Target, an AB hydrolase-1 domain-containing protein from Acidipropionibacterium: MISATDRPTAVLGHSSGAVLAYFAAGEGVPVRHLFLSEPPFSFADDRAAAALPARLQAMVDAGRAADAVTTFQIEAVGLPEQMVEQMRQTPMFAQLVPLAQSVVHDATLPRPSQNMLAVTSPITILLGDETFPILSRSCEQLDEALPGAELVRVPESKHHSIDAAATTRVITARLA

Starting design, a 78-residue minibinder: VSLNFPPFWNMVFEITKDDDNKVYWTARALTPSGTVVEIEIVATRDDDGDVTVVVTVRDVDNGKVIVVVVVTDNDRRR

Co-folded model of the target and the binder:
Amino acid sequence: MISATDRPTAVLGHSSGAVLAYFAAGEGVPVRHLFLSEPPFSFADDRAAAALPARLQAMVDAGRAADAVTTFQIEAVGLPEQMVEQMRQTPMFAQLVPLAQSVVHDATLPRPSQNMLAVTSPITILLGDETFPILSRSCEQLDEALPGAELVRVPESKHHSIDAAATTRVITARLA
Amino acid sequence: VSLNFPPFWNMVFEITKDDDNKVYWTARALTPSGTVVEIEIVATRDDDGDVTVVVTVRDVDNGKVIVVVVVTDNDRRR
């Protein structure tokens, strides 16, 4: 949750944190500049994405946590099925299974409301390389929906990550 | 330095700029074990444009530093 501060600050939200930061700005929290790293907003015509959270939740409820993770990797992330099946055999995959409920939450893609579209703070949308295809599309659609926002590519931020050094360069250029 | 799964994946950072060369990113997170941690990232840019990032994760209840990561990244503008 964005805490109250006694001075204007900038805020950077990543993924669902970007959605939270945007909601706070839409509710009037004073923000000097809003940095939204790969925000997962849903727009019309993403019918498969809209149905996915319910399907994933059903898998988790049935004790099929591993299936929920792989389904998310295939359908939301867009990884090839053969790659996902190979990854499923690794010990590293076993570390993801306890996070299956978090995967359901991340698959939920909120729609921007009209109130959120009225944010007047400067907005920079940050899009990395090799991120989830649905997030690349969401960033582009959000940029089109917010006429004063800018979309900045950060190629060092790969695979839905934040490269702190490269992102700091973007931040300092805007908070001069 | 890439900030990846899971403590940073859904984070909101308050950004504070100390001067043209130093930026603070601060957040709090709740670990799966129920511990509240403070995450501080200090990014400092030197005269050559290189950025040094120091990530500190601290247990809020006892002040103990759990993790420190230091990475220097070269300026890639050409």

The binder's first strand pairs, backbone to backbone, with the target strand running from Ala10 to His14. Its sheet lies against the target helix spanning Ala164 to Thr172, and its N-terminal loop runs alongside target Ile162. All structures and outcomes here are computed, not measured: each change is judged by how a model rates the predicted interface. Each variant is built on the template, the best design so far.

## Variant 1

What happens on changing aspartate 20 to lysine and arginine 76 to glutamate? These binder loop residues only graze target Thr172 and Glu156, respectively.

Result: The calculation disfavors the pair and finds no reliable pose, so the starting design remains the template. Glu76 may repel the target's Glu156, though either charge reversal could be responsible.

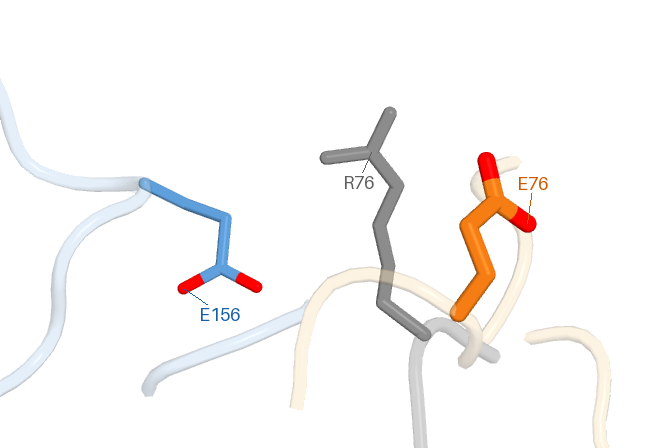
Arginine 76 to glutamate near target Glu156, overlaid on the template's pose, with the old side chain gray, the new one orange and target residues blue. These views use one predicted model apiece and draw its polar contacts as dashes; only those that persist from model to model count as bonds in the text.

## Variant 2

How does the binder fare with asparagine 10 to glycine and asparagine 74 to tyrosine? Both sit in loops; Asn10 hydrogen-bonds to target Ser16, while Asn74 has no lasting contact.

Result: This variant is favored and becomes the template. Gly10 only brushes the target, but binder Trp9 gains backbone hydrogen bonds with target Ser16, and binder Asn4 meets target Ser161. Glycine may let the loop settle closer. Tyr74 makes no steady contact, though its contribution cannot be excluded.

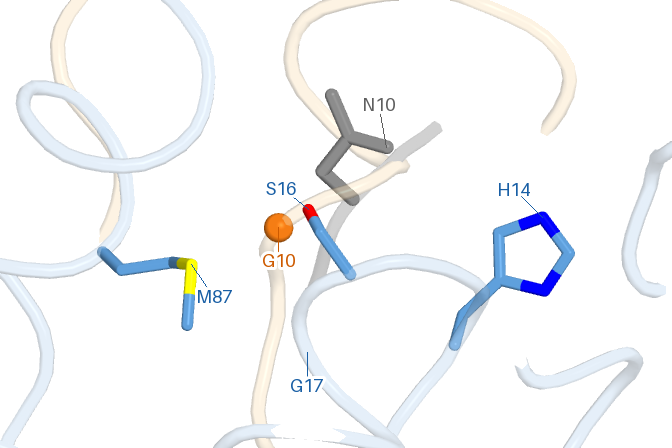
Asparagine 10 to glycine, with target His14, Ser16, Gly17 and Met87.

## Variant 3

What about phenylalanine 8 to glycine, alanine 43 to threonine and arginine 45 to methionine? Loop residue Phe8 grazes target His14. On the third strand, Ala43 rests on target Thr168 and Arg45 has no steady partner.

Result: The calculation favors the trio, and all three carry forward. Thr43 adds a hydrogen bond to target Thr168, Met45 lies against target Thr172, and Gly8 makes little contact. Binder Phe5 also settles onto target His14 and Ile162. A closer fit along the helix is a plausible reason, but no change is tested alone.

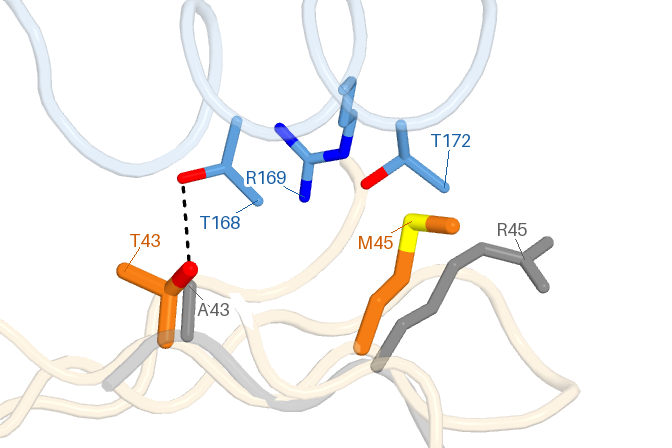
Alanine 43 to threonine and arginine 45 to methionine, with target Thr168, Arg169 and Thr172.

## Variant 4

What follows from valine 1 to tryptophan, tryptophan 9 to tyrosine and leucine 30 to serine? Val1 makes a backbone hydrogen bond with target Ala164, Trp9 leans on target Gln82 and Gln86, and second-strand Leu30 skims that same Gln86.

Result: The calculation is essentially indifferent, and the template stays. Trp1 adds contact with target Asp163 and Ala164, while Tyr9 keeps only target Gln86 and binder Leu3 loses its packing on target Ile162. Gains and losses may cancel.

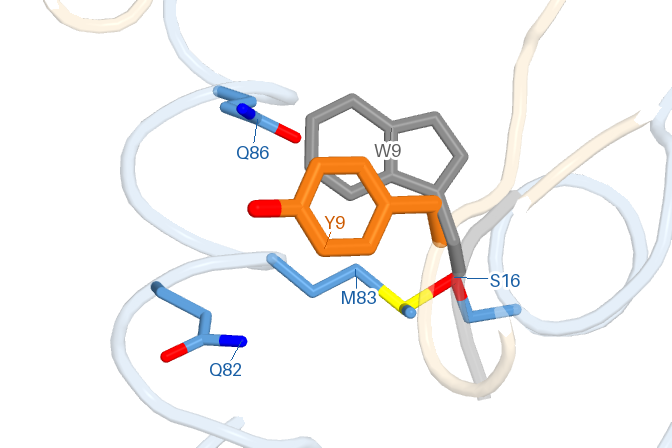
Tryptophan 9 to tyrosine, with target Ser16, Gln82, Met83 and Gln86.

## Variant 5

Do tryptophan 9 to phenylalanine and glycine 49 to arginine matter? Trp9 touches target Gln82 and Gln86, and fourth-strand Gly49 hydrogen-bonds through its backbone to target Arg169.

Result: Neither favored nor disfavored, the pair is set aside. Phe9 only brushes target Ser15 and Ser16, suggesting that tryptophan's packing is dispensable. Arg49 keeps the backbone bond, which needs no particular side chain.

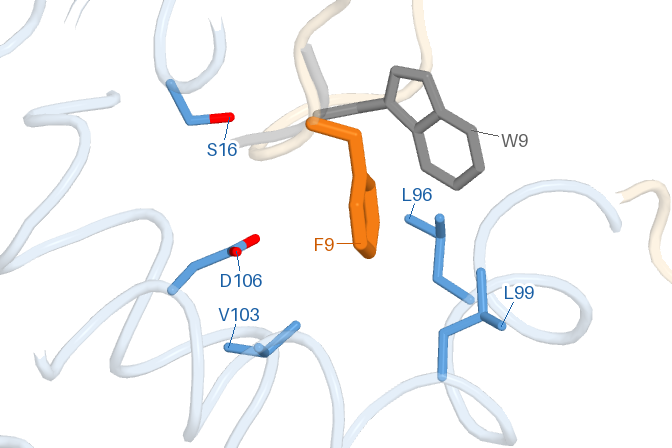
Tryptophan 9 to phenylalanine, with target Ser16, Leu96, Leu99, Val103 and Asp106.

## Variant 6

What comes of serine 2 to threonine and leucine 30 to serine? Ser2 hydrogen-bonds to target Ser161, and Leu30 grazes target Gln86.

Result: The calculation sees little difference, leaving the template in place. Thr2 loses the hydrogen bond and binder Arg28 leaves target Gln89, while Ser30 meets target Gln86. These contacts appear to matter little.

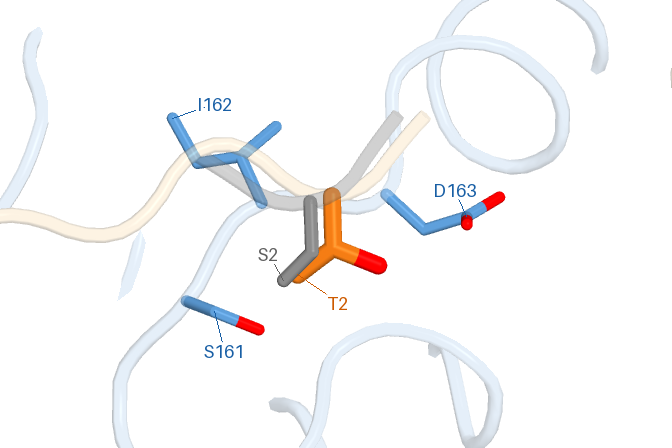
Serine 2 to threonine, with target Ser161, Ile162 and Asp163.

## Variant 7

How do valine 1 to alanine, lysine 17 to arginine and valine 51 to leucine fare? Val1 bonds to the backbone of target Ala164. First-strand Lys17 lies on target Thr172 and Leu175, hydrogen-bonding to the latter's backbone, and fourth-strand Val51 sits on target Ala165 and Arg169.

Result: They are disfavored and dropped. Ala1 loses its contact, Arg17 keeps backbone bonds but not the packing, and Leu51 additionally reaches target Thr168. A looser N-terminus may contribute, since binder Phe5 also leaves target His14.

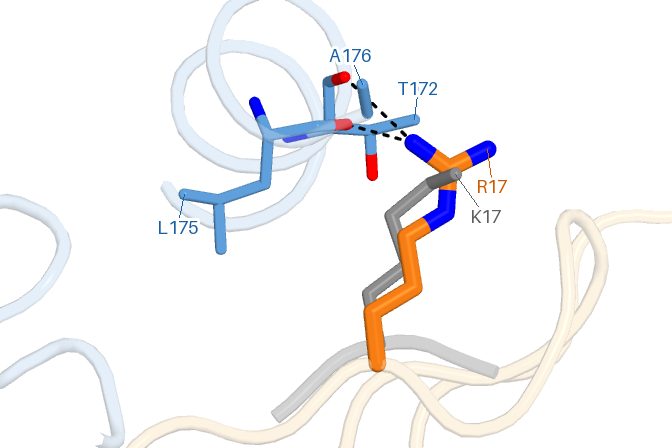
Lysine 17 to arginine, with target Thr172, Leu175 and Ala176.

## Variant 8

What about phenylalanine 13 to aspartate, methionine 45 to tyrosine and arginine 76 to glutamate? Phe13 both pairs with and packs against target Leu12. Met45 touches target Thr172, and Arg76 lies near target Glu156.

Result: The calculation strongly disfavors this variant, which has no dependable pose and is discarded. Aspartate likely suits the greasy Leu12 surface poorly and weakens the strand, although Tyr45 and Glu76 may share the blame.

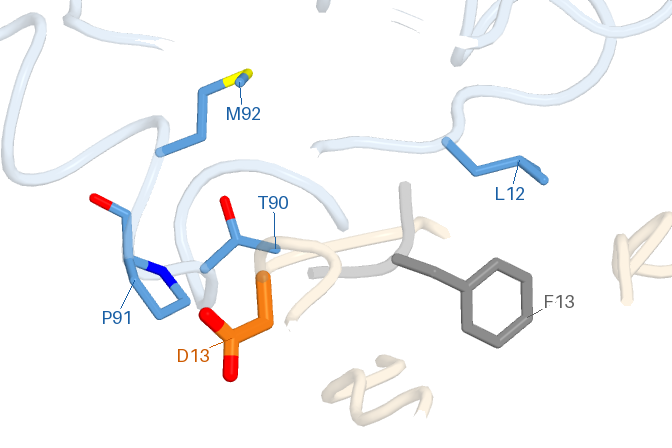
Phenylalanine 13 to aspartate, overlaid on the template's pose, with target Leu12, Thr90, Pro91 and Met92.

## Variant 9

What do phenylalanine 5 to leucine and glutamate 14 to asparagine do? Loop residue Phe5 covers target His14 and Ile162, and first-strand Glu14 rests on target Pro91.

Result: The prediction hardly moves, and the template is retained. Both new side chains only skim the target, while binder Val53 gains contact with target Ala165. Neither original contact seems essential.

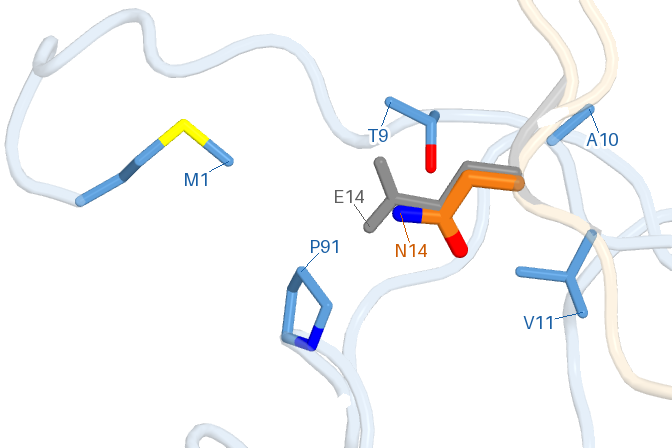
Glutamate 14 to asparagine, with target Thr9, Ala10, Val11 and Pro91.

## Variant 10

What if phenylalanine 5 to leucine comes with isoleucine 15 to proline? Phe5 touches target His14 and Ile162. Ile15 pairs with the backbone of target Ala10 and nestles among target Val11, Leu12 and Ile171.

Result: Heavily disfavored, the variant yields no trustworthy pose and is dropped. Leu5 is tolerated in variant 9, which points to proline: it lacks the amide hydrogen used in strand pairing and cannot fill isoleucine's space.

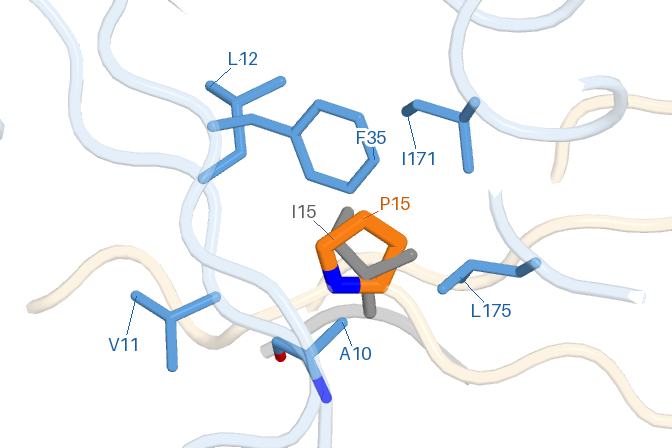
Isoleucine 15 to proline, overlaid on the template's pose, with target Ala10, Val11, Leu12 and Ile171.

## Variant 11

How about leucine 3 to aspartate, phenylalanine 5 to leucine and leucine 30 to arginine? Leu3 lies on target Ile162 and bonds to its backbone, Phe5 touches target His14 and Ile162, and Leu30 grazes target Gln86.

Result: The calculation strongly disfavors the set and cannot place the binder with confidence, so the template stands. A charge beside the nonpolar Ile162 is the likeliest cause, though Arg30 is not tested separately.

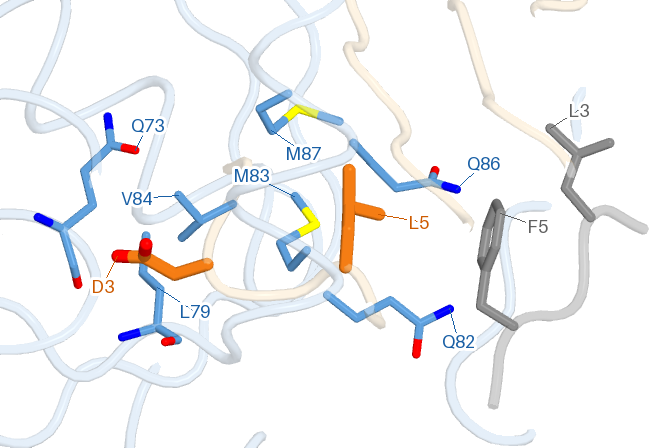
Leucine 3 to aspartate and phenylalanine 5 to leucine, overlaid on the template's pose, with target Gln82, Met83, Gln86 and Met87.

## Variant 12

What happens with tryptophan 9 to phenylalanine and valine 23 to leucine? Trp9 leans on target Gln82 and Gln86, and second-strand Val23 touches target Thr168.

Result: The pair is favored by the calculation and forms the new template. Phe9 keeps target Gln82, while Leu23 extends to target Ile171 as well as Thr168. Since Phe9 brings no gain in variant 5, leucine's longer nonpolar reach is the more likely explanation.

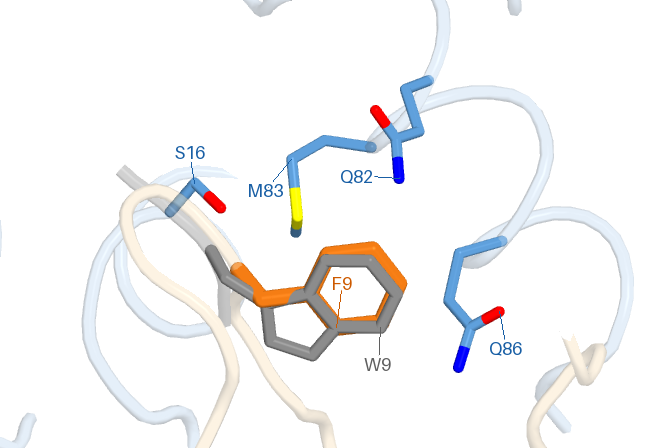
Tryptophan 9 to phenylalanine, with target Ser16, Gln82, Met83 and Gln86.

## Variant 13

What follows from glutamate 14 to threonine and leucine 23 to glutamate? Glu14 now only brushes target Thr9, Ala10 and Pro91, while Leu23 sits on target Thr168 and Ile171.

Result: This pair is strongly disfavored and discarded, with no reliable pose. Position 14 accepts asparagine in variant 9, so suspicion falls on burying Glu23's charge against the target's Ile171.

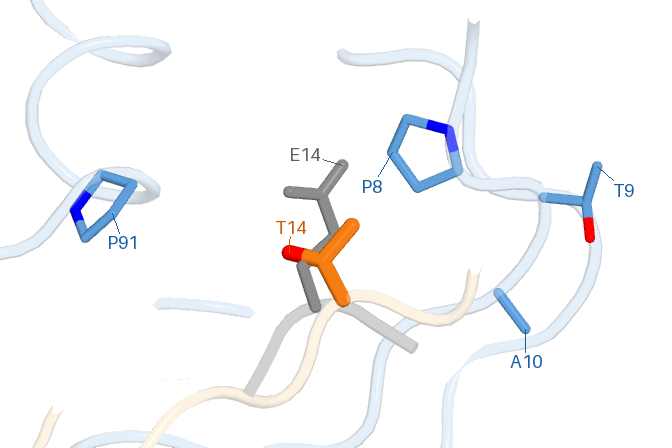
Glutamate 14 to threonine, with target Pro8, Thr9, Ala10 and Pro91.

## Variant 14

How do valine 12 to phenylalanine, lysine 17 to tyrosine and valine 51 to isoleucine compare? First-strand Val12 touches target Gly17 and Met92, Lys17 bonds to the backbone of target Leu175, and Val51 contacts target Ala165, Thr168 and Arg169.

Result: The calculation disfavors them, and the template holds. Phe12 reaches further, to target Leu20 and Met87 among others, Tyr17 trades its hydrogen bond for packing, and Ile51 keeps valine's partners. The added bulk may disturb the fit, as binder Asp73 loses its backbone bond to target Arg169.

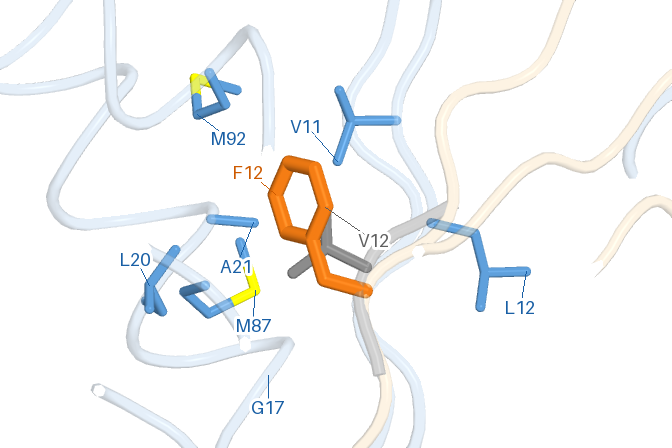
Valine 12 to phenylalanine, with target Val11, Gly17, Leu20, Met87 and Met92.

## Variant 15

What about serine 2 to asparagine and leucine 23 to methionine? Ser2 hydrogen-bonds to target Ser161, and Leu23 rests on target Thr168 and Ile171.

Result: The calculation has no clear preference, so neither is adopted. Asn2 keeps its bond and adds another to the backbone of target Glu156. Met23 extends to target Thr172, but binder Trp25 leaves target Ile171. Methionine seems an adequate nonpolar substitute.

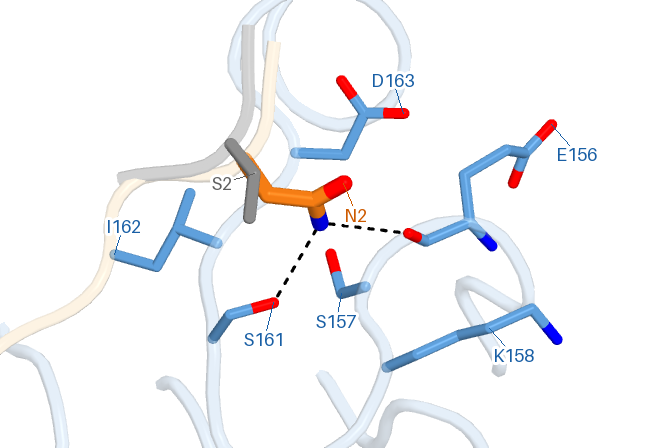
Serine 2 to asparagine, with target Glu156, Ser161, Ile162 and Asp163.

## Variant 16

What comes of lysine 17 to glycine, arginine 28 to valine and alanine 29 to lysine? Lys17 bonds to the backbone of target Leu175. On the second strand, Arg28 lies against target Gln89 and Ala29 skims target Gln86.

Result: The variant is disfavored and left behind. None of the new residues holds a steady contact, and binder Arg76 loses a salt bridge to target Glu156. Together, these losses plausibly explain the decline.

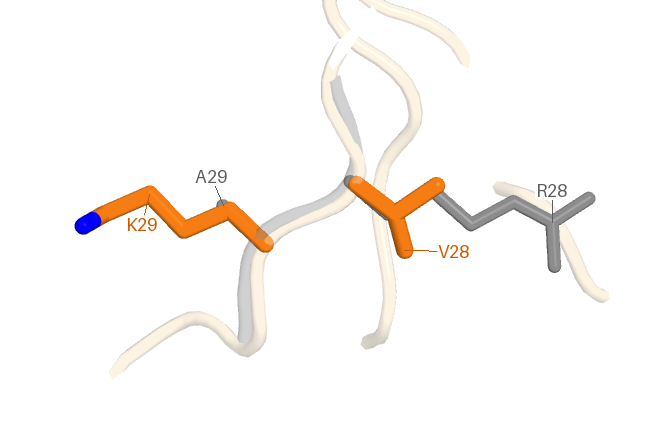
Arginine 28 to valine and alanine 29 to lysine, with no target residue close enough to draw.

## Variant 17

What do phenylalanine 5 to alanine, alanine 29 to threonine and leucine 30 to tyrosine do? Phe5 covers target His14 and Ile162, while Ala29 and Leu30 graze target Gln86.

Result: The calculation disfavors the combination, and it is not kept. The binder shifts, Ala5 scarcely reaches target His14, and Thr29 and Tyr30 find no steady partner. Alanine may be too small where leucine suffices, but the three effects cannot be separated.

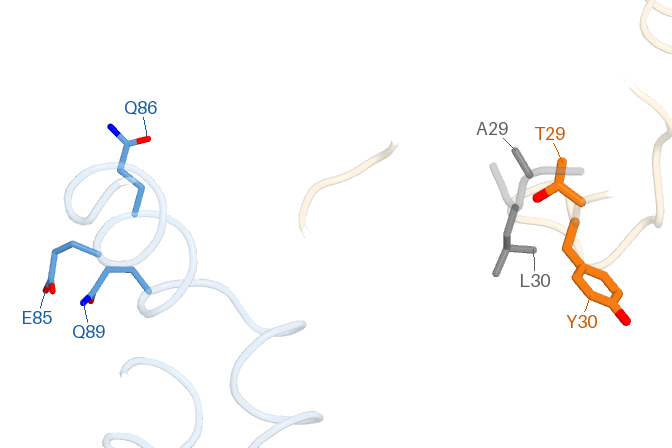
Leucine 30 to tyrosine and alanine 29 to threonine, with target Glu85, Gln86 and Gln89.

## What the predictions favor

Variant 12 is the best overall, strongly favored over the start and with a confidently predicted interface. It carries Gly8, Phe9, Gly10, Leu23, Thr43, Met45 and Tyr74.

Final design: VSLNFPPGFGMVFEITKDDDNKLYWTARALTPSGTVVEIEIVTTMDDDGDVTVVVTVRDVDNGKVIVVVVVTDYDRRR

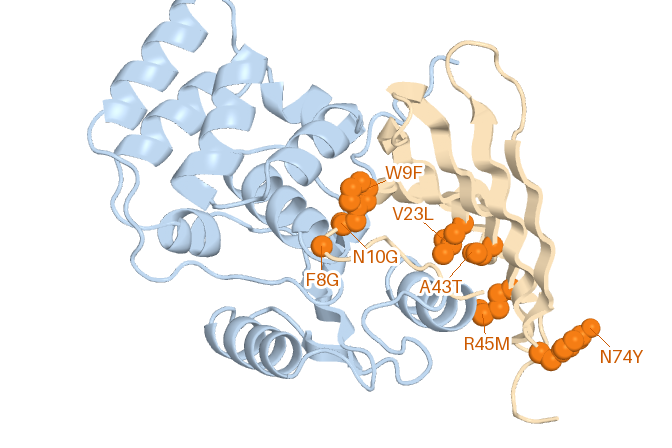
The final complex, with the target pale blue, the binder pale orange and side chains that differ from the start as orange spheres.

The predictions favor an unbroken strand pairing, with binder Met11, Phe13 and Ile15 bonded to the backbone of target His14, Leu12 and Ala10. Around it they favor nonpolar side chains: binder Leu3, Phe13, Ile15, Leu23 and Trp25 cover the patch formed by target Leu12, Ile162 and Ile171. Along the target helix, the favored design places Thr43 to hydrogen-bond with target Thr168, Met45 against target Thr172, and Asp73 in a salt bridge with target Arg169. It also has a compact glycine at binder position 10, beside target Ser16.

Binder positions 2, 9 and 14 appear more forgiving. The predictions argue against proline in the paired strand, acidic residues at binder positions 3, 13, 23 and 76, replacing Lys17, and extra bulk at positions 12 and 51. Each of these warnings is an inference from changes made in combination.